# Mutating a nanobody against a RelE/ParE family toxin

The target is a bacterial type II toxin-antitoxin system RelE/ParE family toxin.

Target sequence: MSYSLRIKGSAVKALRRIPKTDRVRLIEAIDRLAAEPAAGGVLKGEFQGLRRLRVGSYRIIYEVDQGELTILVVRIGHRKDVYR

Starting nanobody, numbered sequentially along the chain: QVQLQESGGGLVQAGGSLRLSCAASERTLGDYDVGWFRQGPGKEREFAAAISSIRDRTYYADSVKGRFTISRDNDKNTVYLQMNSLKPDDTAVYYCAADPDYRNGGYYSEGRYDYWGQGTQVTVSS

Computed backbone of the complex, before any changes:
Amino acid sequence: MSYSLRIKGSAVKALRRIPKTDRVRLIEAIDRLAAEPAAGGVLKGEFQGLRRLRVGSYRIIYEVDQGELTILVVRIGHRKDVYR
Amino acid sequence: QVQLQESGGGLVQAGGSLRLSCAASERTLGDYDVGWFRQGPGKEREFAAAISSIRDRTYYADSVKGRFTISRDNDKNTVYLQMNSLKPDDTAVYYCAADPDYRNGGYYSEGRYDYWGQGTQVTVSS
């Protein structure tokens, strides 16, 4: 099964502000989610239903829609800021 | 609300070249997936080309592949459509469209684009 990828506009903006070296690694990690949707750990509480993928000091917050076969990246940011 | 403005349309002889520009009211058009669509006389609007917000990947309709080049200049906050080897069949109103979300497919679908320009006329004479 192959998942399609969608990145919310606010996360696209955040990604664009990240230094190029880190941005490239984040994009590669996001691309791999299509093949490994469960690569990120599950989140609880306020973020229940979402997953987190760690890339260095950054986090990619996303959800997996198994019905639509879609990965939706909702937040990208430094670990200090992304959960706010 | 993002407002898109196309420019660069006009009259050109067959075999000639023309470059269309798409500018946005927001300074960061580079955050958007951008597509060009066209509607010829008596025809339905059709996809021509697109460029993604991520990695600047480009996509083309078969009818324009090899002749049209879409590009992005983030310093100028502008997306261009370079049209070479123009044919009378390229005569159309050309529309710029933008989607704030990145998607890894469906670039040809009008429905995914939230924002549209008013269009610019391109006329290719024999």

All structures and outcomes here come from computational predictions scored at the binding interface, and none is measured.

## Trial 1: G30Q

What does glutamine do in place of the binder's Gly30, in CDR1?

It leaves the score essentially level, so the starting sequence remains the working design. Gly30 only grazes the target's helical Arg16, while Gln30 hydrogen-bonds to it, with no evident benefit.

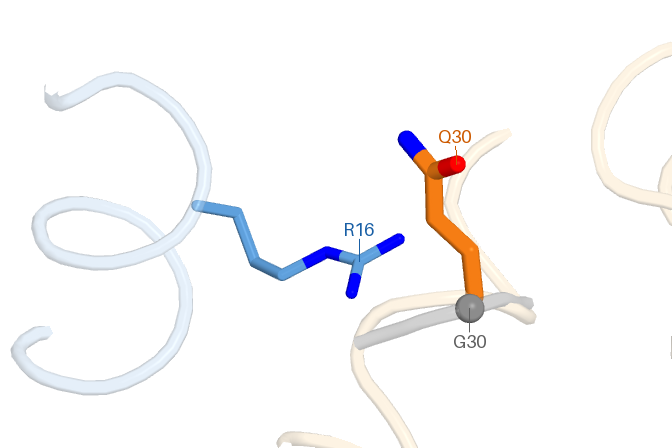
G30Q beside Arg16, with the old side chain gray, the new one orange and target residues blue. Dashes in these pictures mark polar contacts in a single prediction; some don't hold up in repeat predictions, and the text doesn't count them.

## Trial 2: R27V

How does valine compare with the binder's Arg27, also in CDR1?

Valine is superior by the score and enters the working design. Neither residue touches the target consistently, so contacts do not explain the gain.

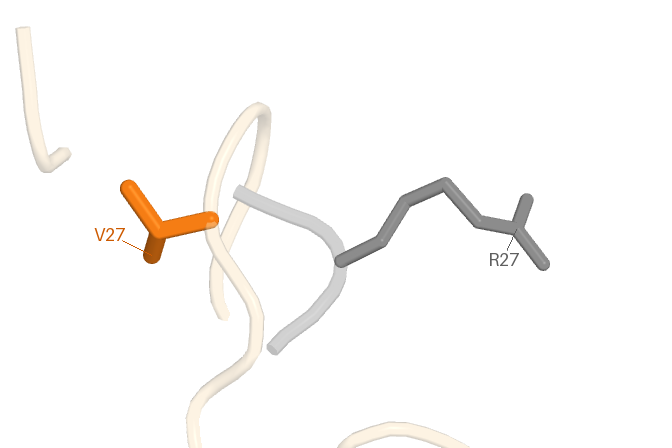
R27V, with the old binder laid onto the new pose and no target residue close enough to draw.

## Trial 3: D101Y+G105N+Y108D

What follows from these three CDR3 mutations?

A large predicted loss follows, and the variant cannot be placed reliably. The binder's Asp101 normally packs against target Arg6 and Lys8, salt-bridges Arg6 and hydrogen-bonds to the Gly9 backbone. Binder positions 105 and 108 have no lasting contacts, making the lost acid the likeliest cause.

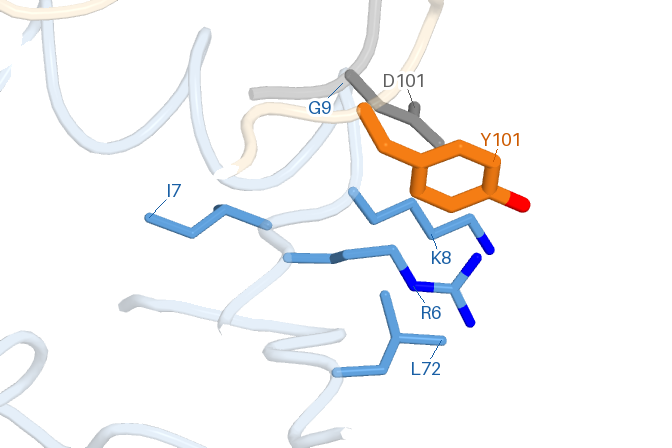
D101Y with target Arg6, Ile7, Lys8 and Gly9.

## Trial 4: D101Q+Y102M

How do glutamine and methionine fare as CDR3 neighbors?

They are far inferior by the score, with no trustworthy pose. Glutamine lacks the charge of the binder's Asp101. Methionine removes the ring of Tyr102, which lies against target Leu5 and Ile7 while its backbone pairs with Ile7. Either change could be responsible.

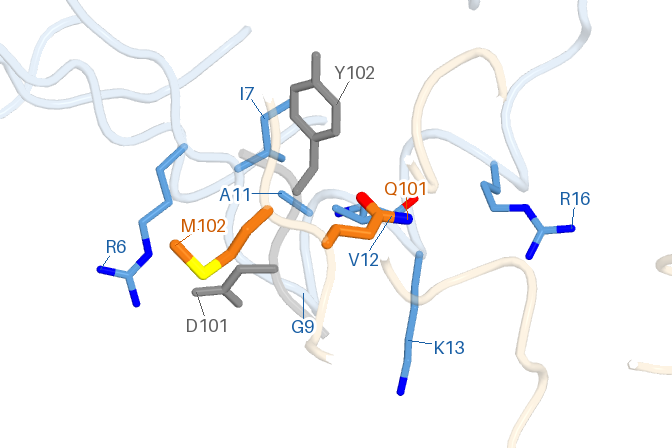
D101Q+Y102M laid onto the earlier pose, near target Arg6, Ile7 and Gly9.

## Trial 5: R55K+D101W

What happens with lysine in CDR2 and tryptophan in CDR3?

The predicted loss is large, and the binding position becomes uncertain. The binder's Arg55 packs against target Ile27 and salt-bridges target Asp31. Lysine keeps that positive charge, whereas tryptophan puts a bulky neutral ring where Asp101 meets basic residues, so it is the stronger suspect.

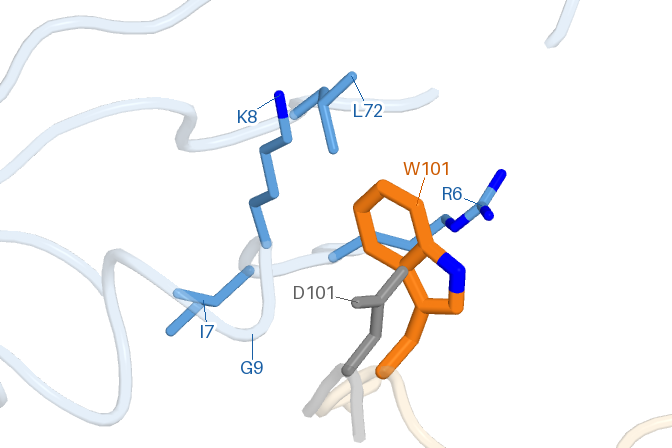
D101W with target Arg6, Ile7, Lys8 and Gly9.

## Trial 6: G30L+S53Y

What comes of enlarging two small residues in CDR1 and CDR2?

The score falls steeply, and no dependable complex emerges. In the working design, Gly30 hydrogen-bonds through its backbone to target Arg16, and Ser53 brushes target Val12. Larger side chains may crowd this helix or distort the binder's loops.

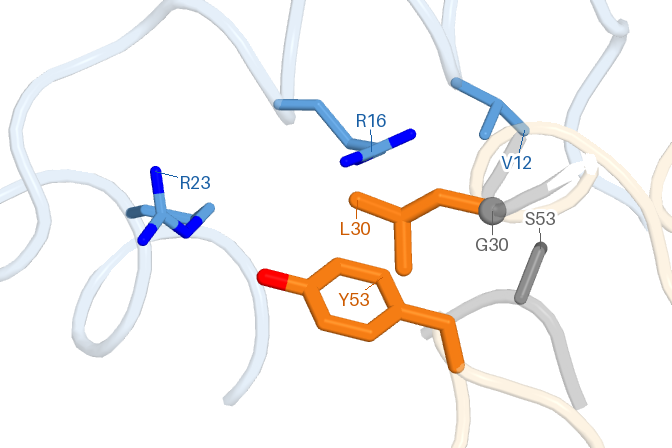
G30L+S53Y laid onto the earlier pose, near target Val12, Arg16 and Arg23.

## Trial 7: R103Y+N104F

How does an aromatic pair perform in CDR3?

It is much inferior by the score and leaves the pose unresolved. The binder's Arg103 packs against target Arg6 despite their like charges. Asn104 rests on target Ser4 and Leu5, bonding to the Leu5 backbone through both main chain and side chain. Phenylalanine cannot make that side-chain bond, though its effect is not isolated.

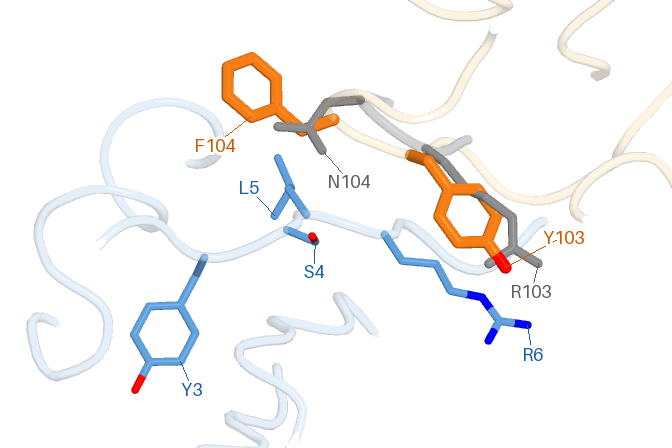
R103Y+N104F along target Tyr3, Ser4, Leu5 and Arg6.

## Trial 8: D31S+I54L+Y102Q

What results from one mutation in each CDR?

The result is a heavy predicted loss without a credible pose. The binder's Asp31 packs against target Lys13 and salt-bridges Arg16, while Ile54 nestles among target Val12, Leu15 and Ile27. Removing that charge, reshaping the hydrophobic side chain and losing the Tyr102 ring could each contribute.

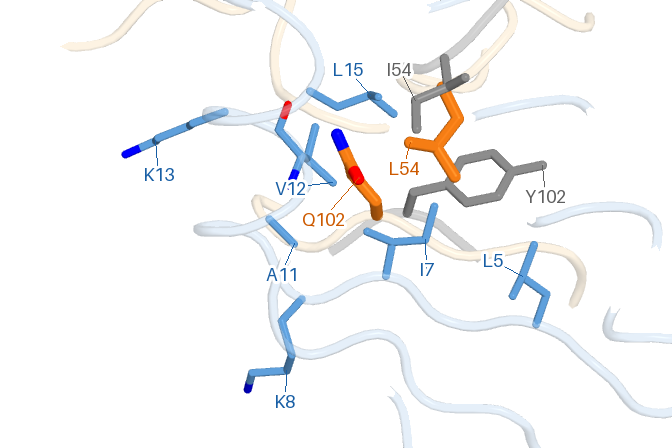
I54L+Y102Q laid onto the earlier pose, near target Leu5, Ile7, Val12 and Leu15.

## Trial 9: T28S+D101S+Y102S

How does serine serve at one CDR1 and two CDR3 positions?

The variant scores far below the working design, and its placement is unreliable. The binder's Thr28 has no stable contact here, so the loss more plausibly comes from removing the Asp101 charge, the Tyr102 ring, or both.

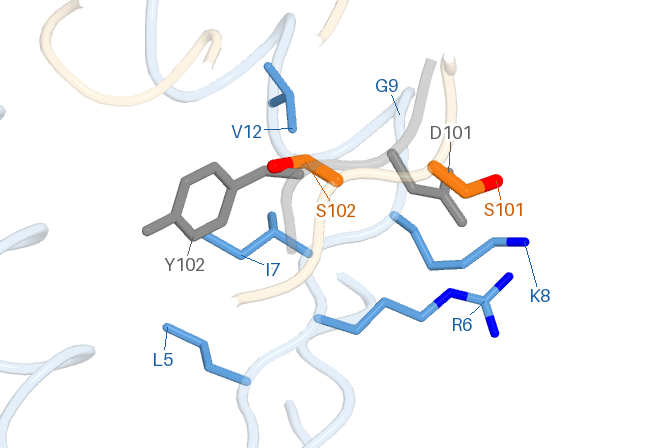
D101S+Y102S laid onto the earlier pose, near target Leu5, Arg6, Ile7 and Lys8.

## Trial 10: G30Q+G105R

What if glutamine in CDR1 accompanies arginine in CDR3?

This is a predicted gain, and both join the working design. Gln30 keeps the backbone bond to target Arg16 and adds packing against it. Arg105 hydrogen-bonds to target Ser2 and packs against Ser4, where glycine made no regular contact. G30Q alone was neutral earlier, which suggests, without proving, that Arg105 contributes.

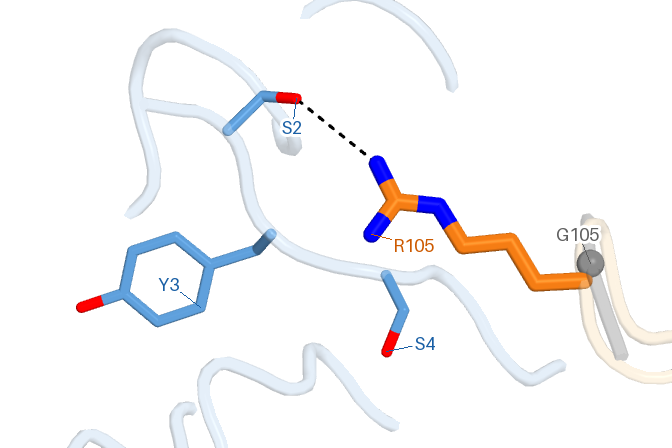
G105R with target Ser2, Tyr3 and Ser4.

## Trial 11: Q30G+R55Y+R105N

How do glycine at 30, tyrosine at 55 and asparagine at 105 compare?

Together they are superior by the score, and all are carried forward. Tyr55 trades arginine's salt bridge with target Asp31 for a hydrogen bond and packs against target Ile27, a plausible fit for a ring with a polar tip. The binder's Tyr102 also regains packing against Leu5. Gly30 keeps only its backbone bond to Arg16, and Asn105 merely skims Ser4. No single mutation can claim the gain.

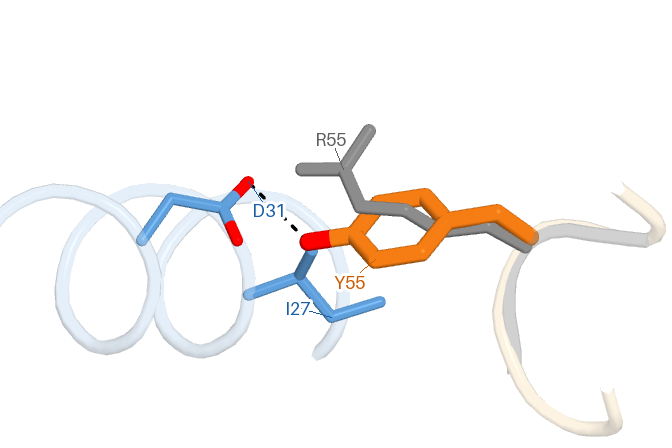
R55Y with target Ile27 and Asp31.

## Trial 12: G30D+Y55K

What do an acid in CDR1 and a base in CDR2 bring?

They bring a predicted loss. Asp30 salt-bridges target Arg16, and Lys55 salt-bridges target Asp31. However, the tyrosine's packing against Ile27 disappears, as does the contact between the binder's Ile54 and target Leu15. Exposed charge pairs may not make up for lost hydrophobic packing.

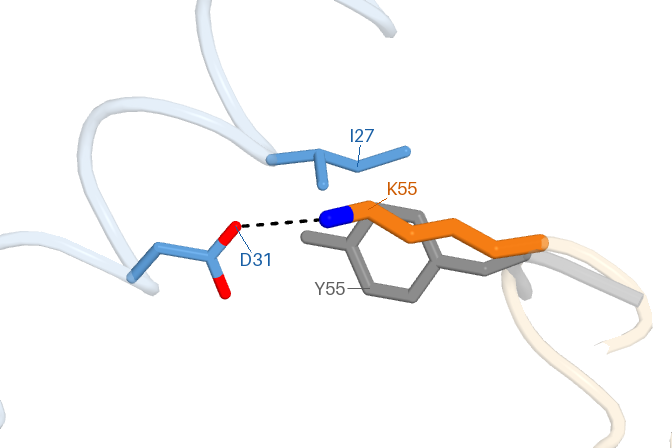
Y55K with target Ile27 and Asp31.

## Trial 13: D101S+N104S

What is the effect of serines at CDR3 positions 101 and 104?

The variant is far inferior by the score. Ser101 still touches target Lys8 but loses aspartate's salt bridges to Arg6 and Lys8 and its bond to Gly9. Ser104 preserves the Leu5 hydrogen bonds while losing contact with Ser4, and the binder's Asp31 no longer packs against Lys13. Position 101 appears to give up the most.

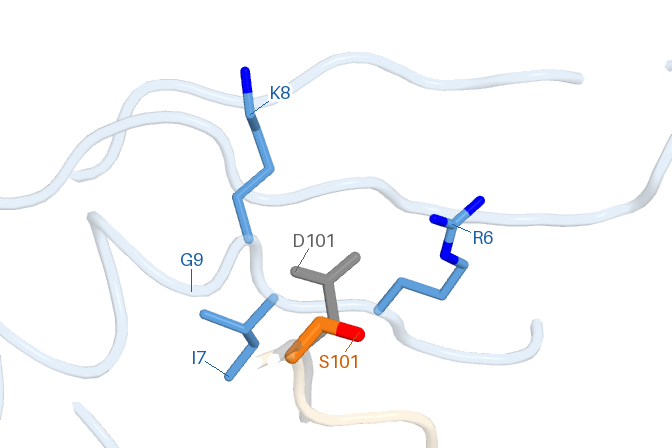
D101S with target Arg6, Ile7, Lys8 and Gly9.

## Trial 14: D101N

How does the binder's Asp101 compare with its amide counterpart?

Asparagine causes a large predicted loss, with no convincing pose. It is nearly the same size but cannot salt-bridge target Arg6 and Lys8. This lone mutation strongly suggests that the negative charge matters, consistent with every other replacement tried here.

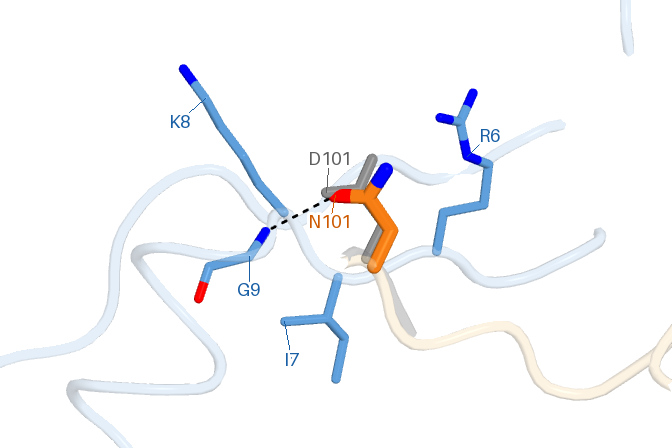
D101N with target Arg6, Ile7, Lys8 and Gly9.

## Trial 15: D31T+Y55Q+D101L

Where do threonine, glutamine and leucine, one per CDR, leave the binder?

They leave it far inferior by the score, its position in doubt. The acids facing target Arg16, Arg6 and Lys8 are gone, along with the ring against target Ile27. Losing Asp101 could suffice, so little is learned about the other mutations.

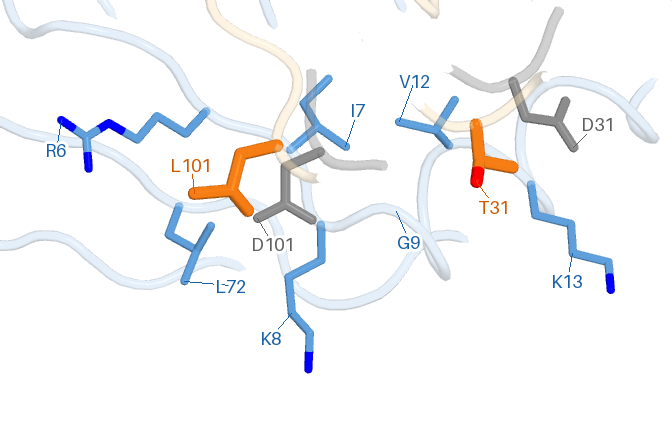
D31T+D101L near target Arg6, Lys8, Gly9 and Lys13.

## Trial 16: G30D+N104K

What happens when aspartate at 30 is paired with lysine at 104?

The score drops sharply. Asp30 exchanges a backbone bond to target Arg16 for a salt bridge. Lys104 reaches target Asp31 and keeps the main-chain pairing with Leu5, but loses asparagine's side-chain bond to Leu5 and its Ser4 packing. The binder's Tyr102 also leaves Leu5. A poorer fit along the target strand may outweigh the new salt bridges.

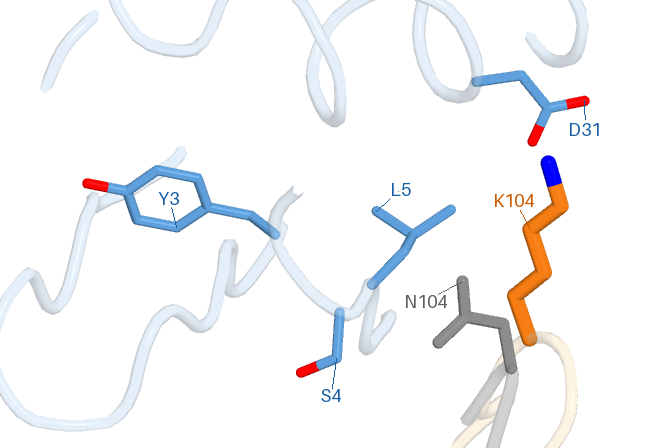
N104K with target Tyr3, Ser4, Leu5 and Asp31.

## Trial 17: P100V+R103Q

How does CDR3 respond to valine at 100 and glutamine at 103?

The predicted loss is large. Gln103 still packs against target Arg6 and removes the like-charge pairing. Val100 grazes target Gly9, whereas proline grazed Val12 too. These small contact changes explain little, though proline may help shape the loop carrying Asp101.

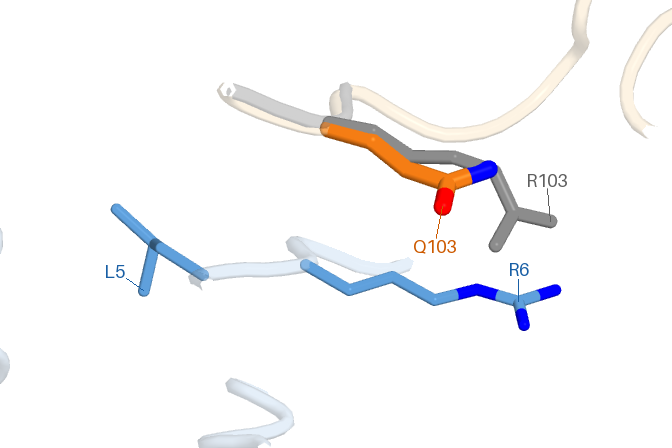
R103Q with target Leu5 and Arg6.

## Trial 18: S53G

What does trimming the binder's Ser53 to glycine do?

Glycine is inferior by the score. Both residues hydrogen-bond through their backbone to target Arg16, so contacts offer no explanation. Serine may steady CDR2 while remaining small enough to fit.

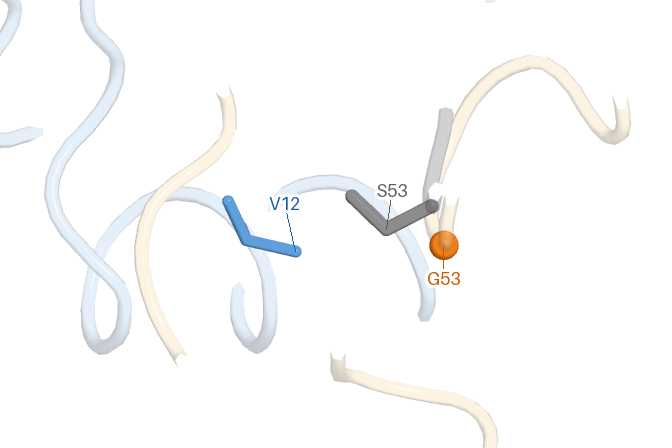
S53G with target Val12.

## Trial 19: G30Q+N104D

How does glutamine at 30 fare alongside aspartate at 104?

The pair gives a predicted gain and enters the working design. Gln30 packs against target Arg16 in place of glycine's backbone bond, and the binder's Thr28 now packs there too. Asp104 retains asparagine's Ser4 and Leu5 contacts, hydrogen bonds included. Its similar shape and negative charge may suit this basic region, but the two mutations are not separated.

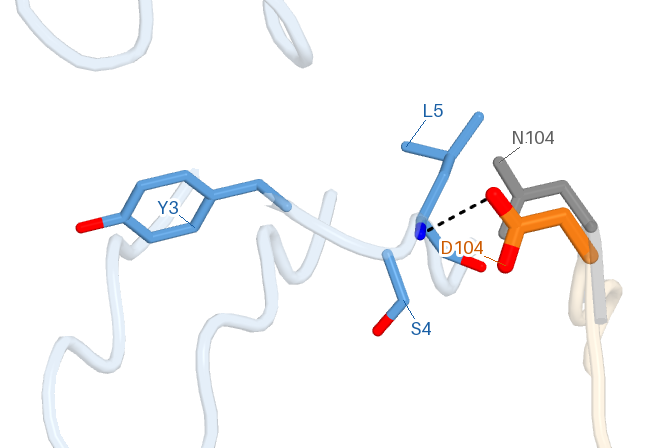
N104D with target Tyr3, Ser4 and Leu5.

## The final design

The best design overall is the one from trial 19, carrying R27V+G30Q+R55Y+N104D+G105N. It is far superior to the start by the score, and its interface is confidently predicted.

Final sequence: QVQLQESGGGLVQAGGSLRLSCAASEVTLQDYDVGWFRQGPGKEREFAAAISSIYDRTYYADSVKGRFTISRDNDKNTVYLQMNSLKPDDTAVYYCAADPDYRDNGYYSEGRYDYWGQGTQVTVSS

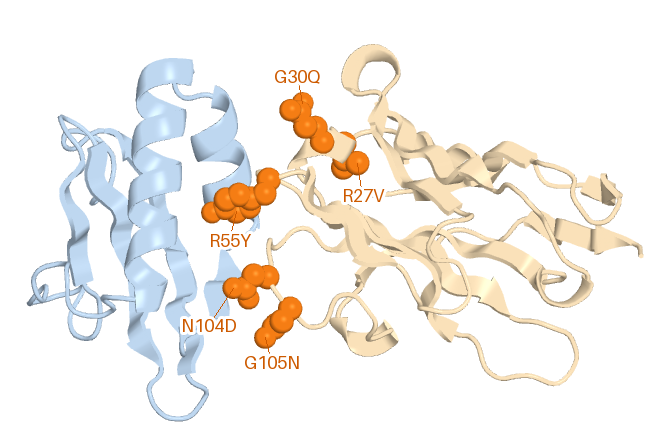
The final complex, with the target pale blue, the binder pale orange and side chains that differ from the start as orange spheres.

## What this target wants from a binder

The predictions most clearly favor aspartate at binder position 101, facing target Arg6 and Lys8. They also favor a CDR3 backbone paired with the target strand at Leu5 and Ile7, with Tyr102 supplying hydrophobic packing and a short polar residue, aspartate or asparagine, at 104.

Against the target's helices, the favored design places Ile54 among Val12, Leu15 and Ile27, and Tyr55 against Ile27 and Asp31. The binder's own Asp31 pairs with target Arg16, with Thr28 and Gln30 packing alongside. These preferences are less certain, resting on contacts and mostly on combined mutations. Ser53 is preferred to glycine, and Val27 to arginine, for reasons the contacts do not show.

The predictions argue against neutralizing binder position 101, putting bulky residues at 53 or 104, and replacing Pro100 and Arg103 together. They also discourage trading close packing for extra salt bridges, since both variants that did so score lower.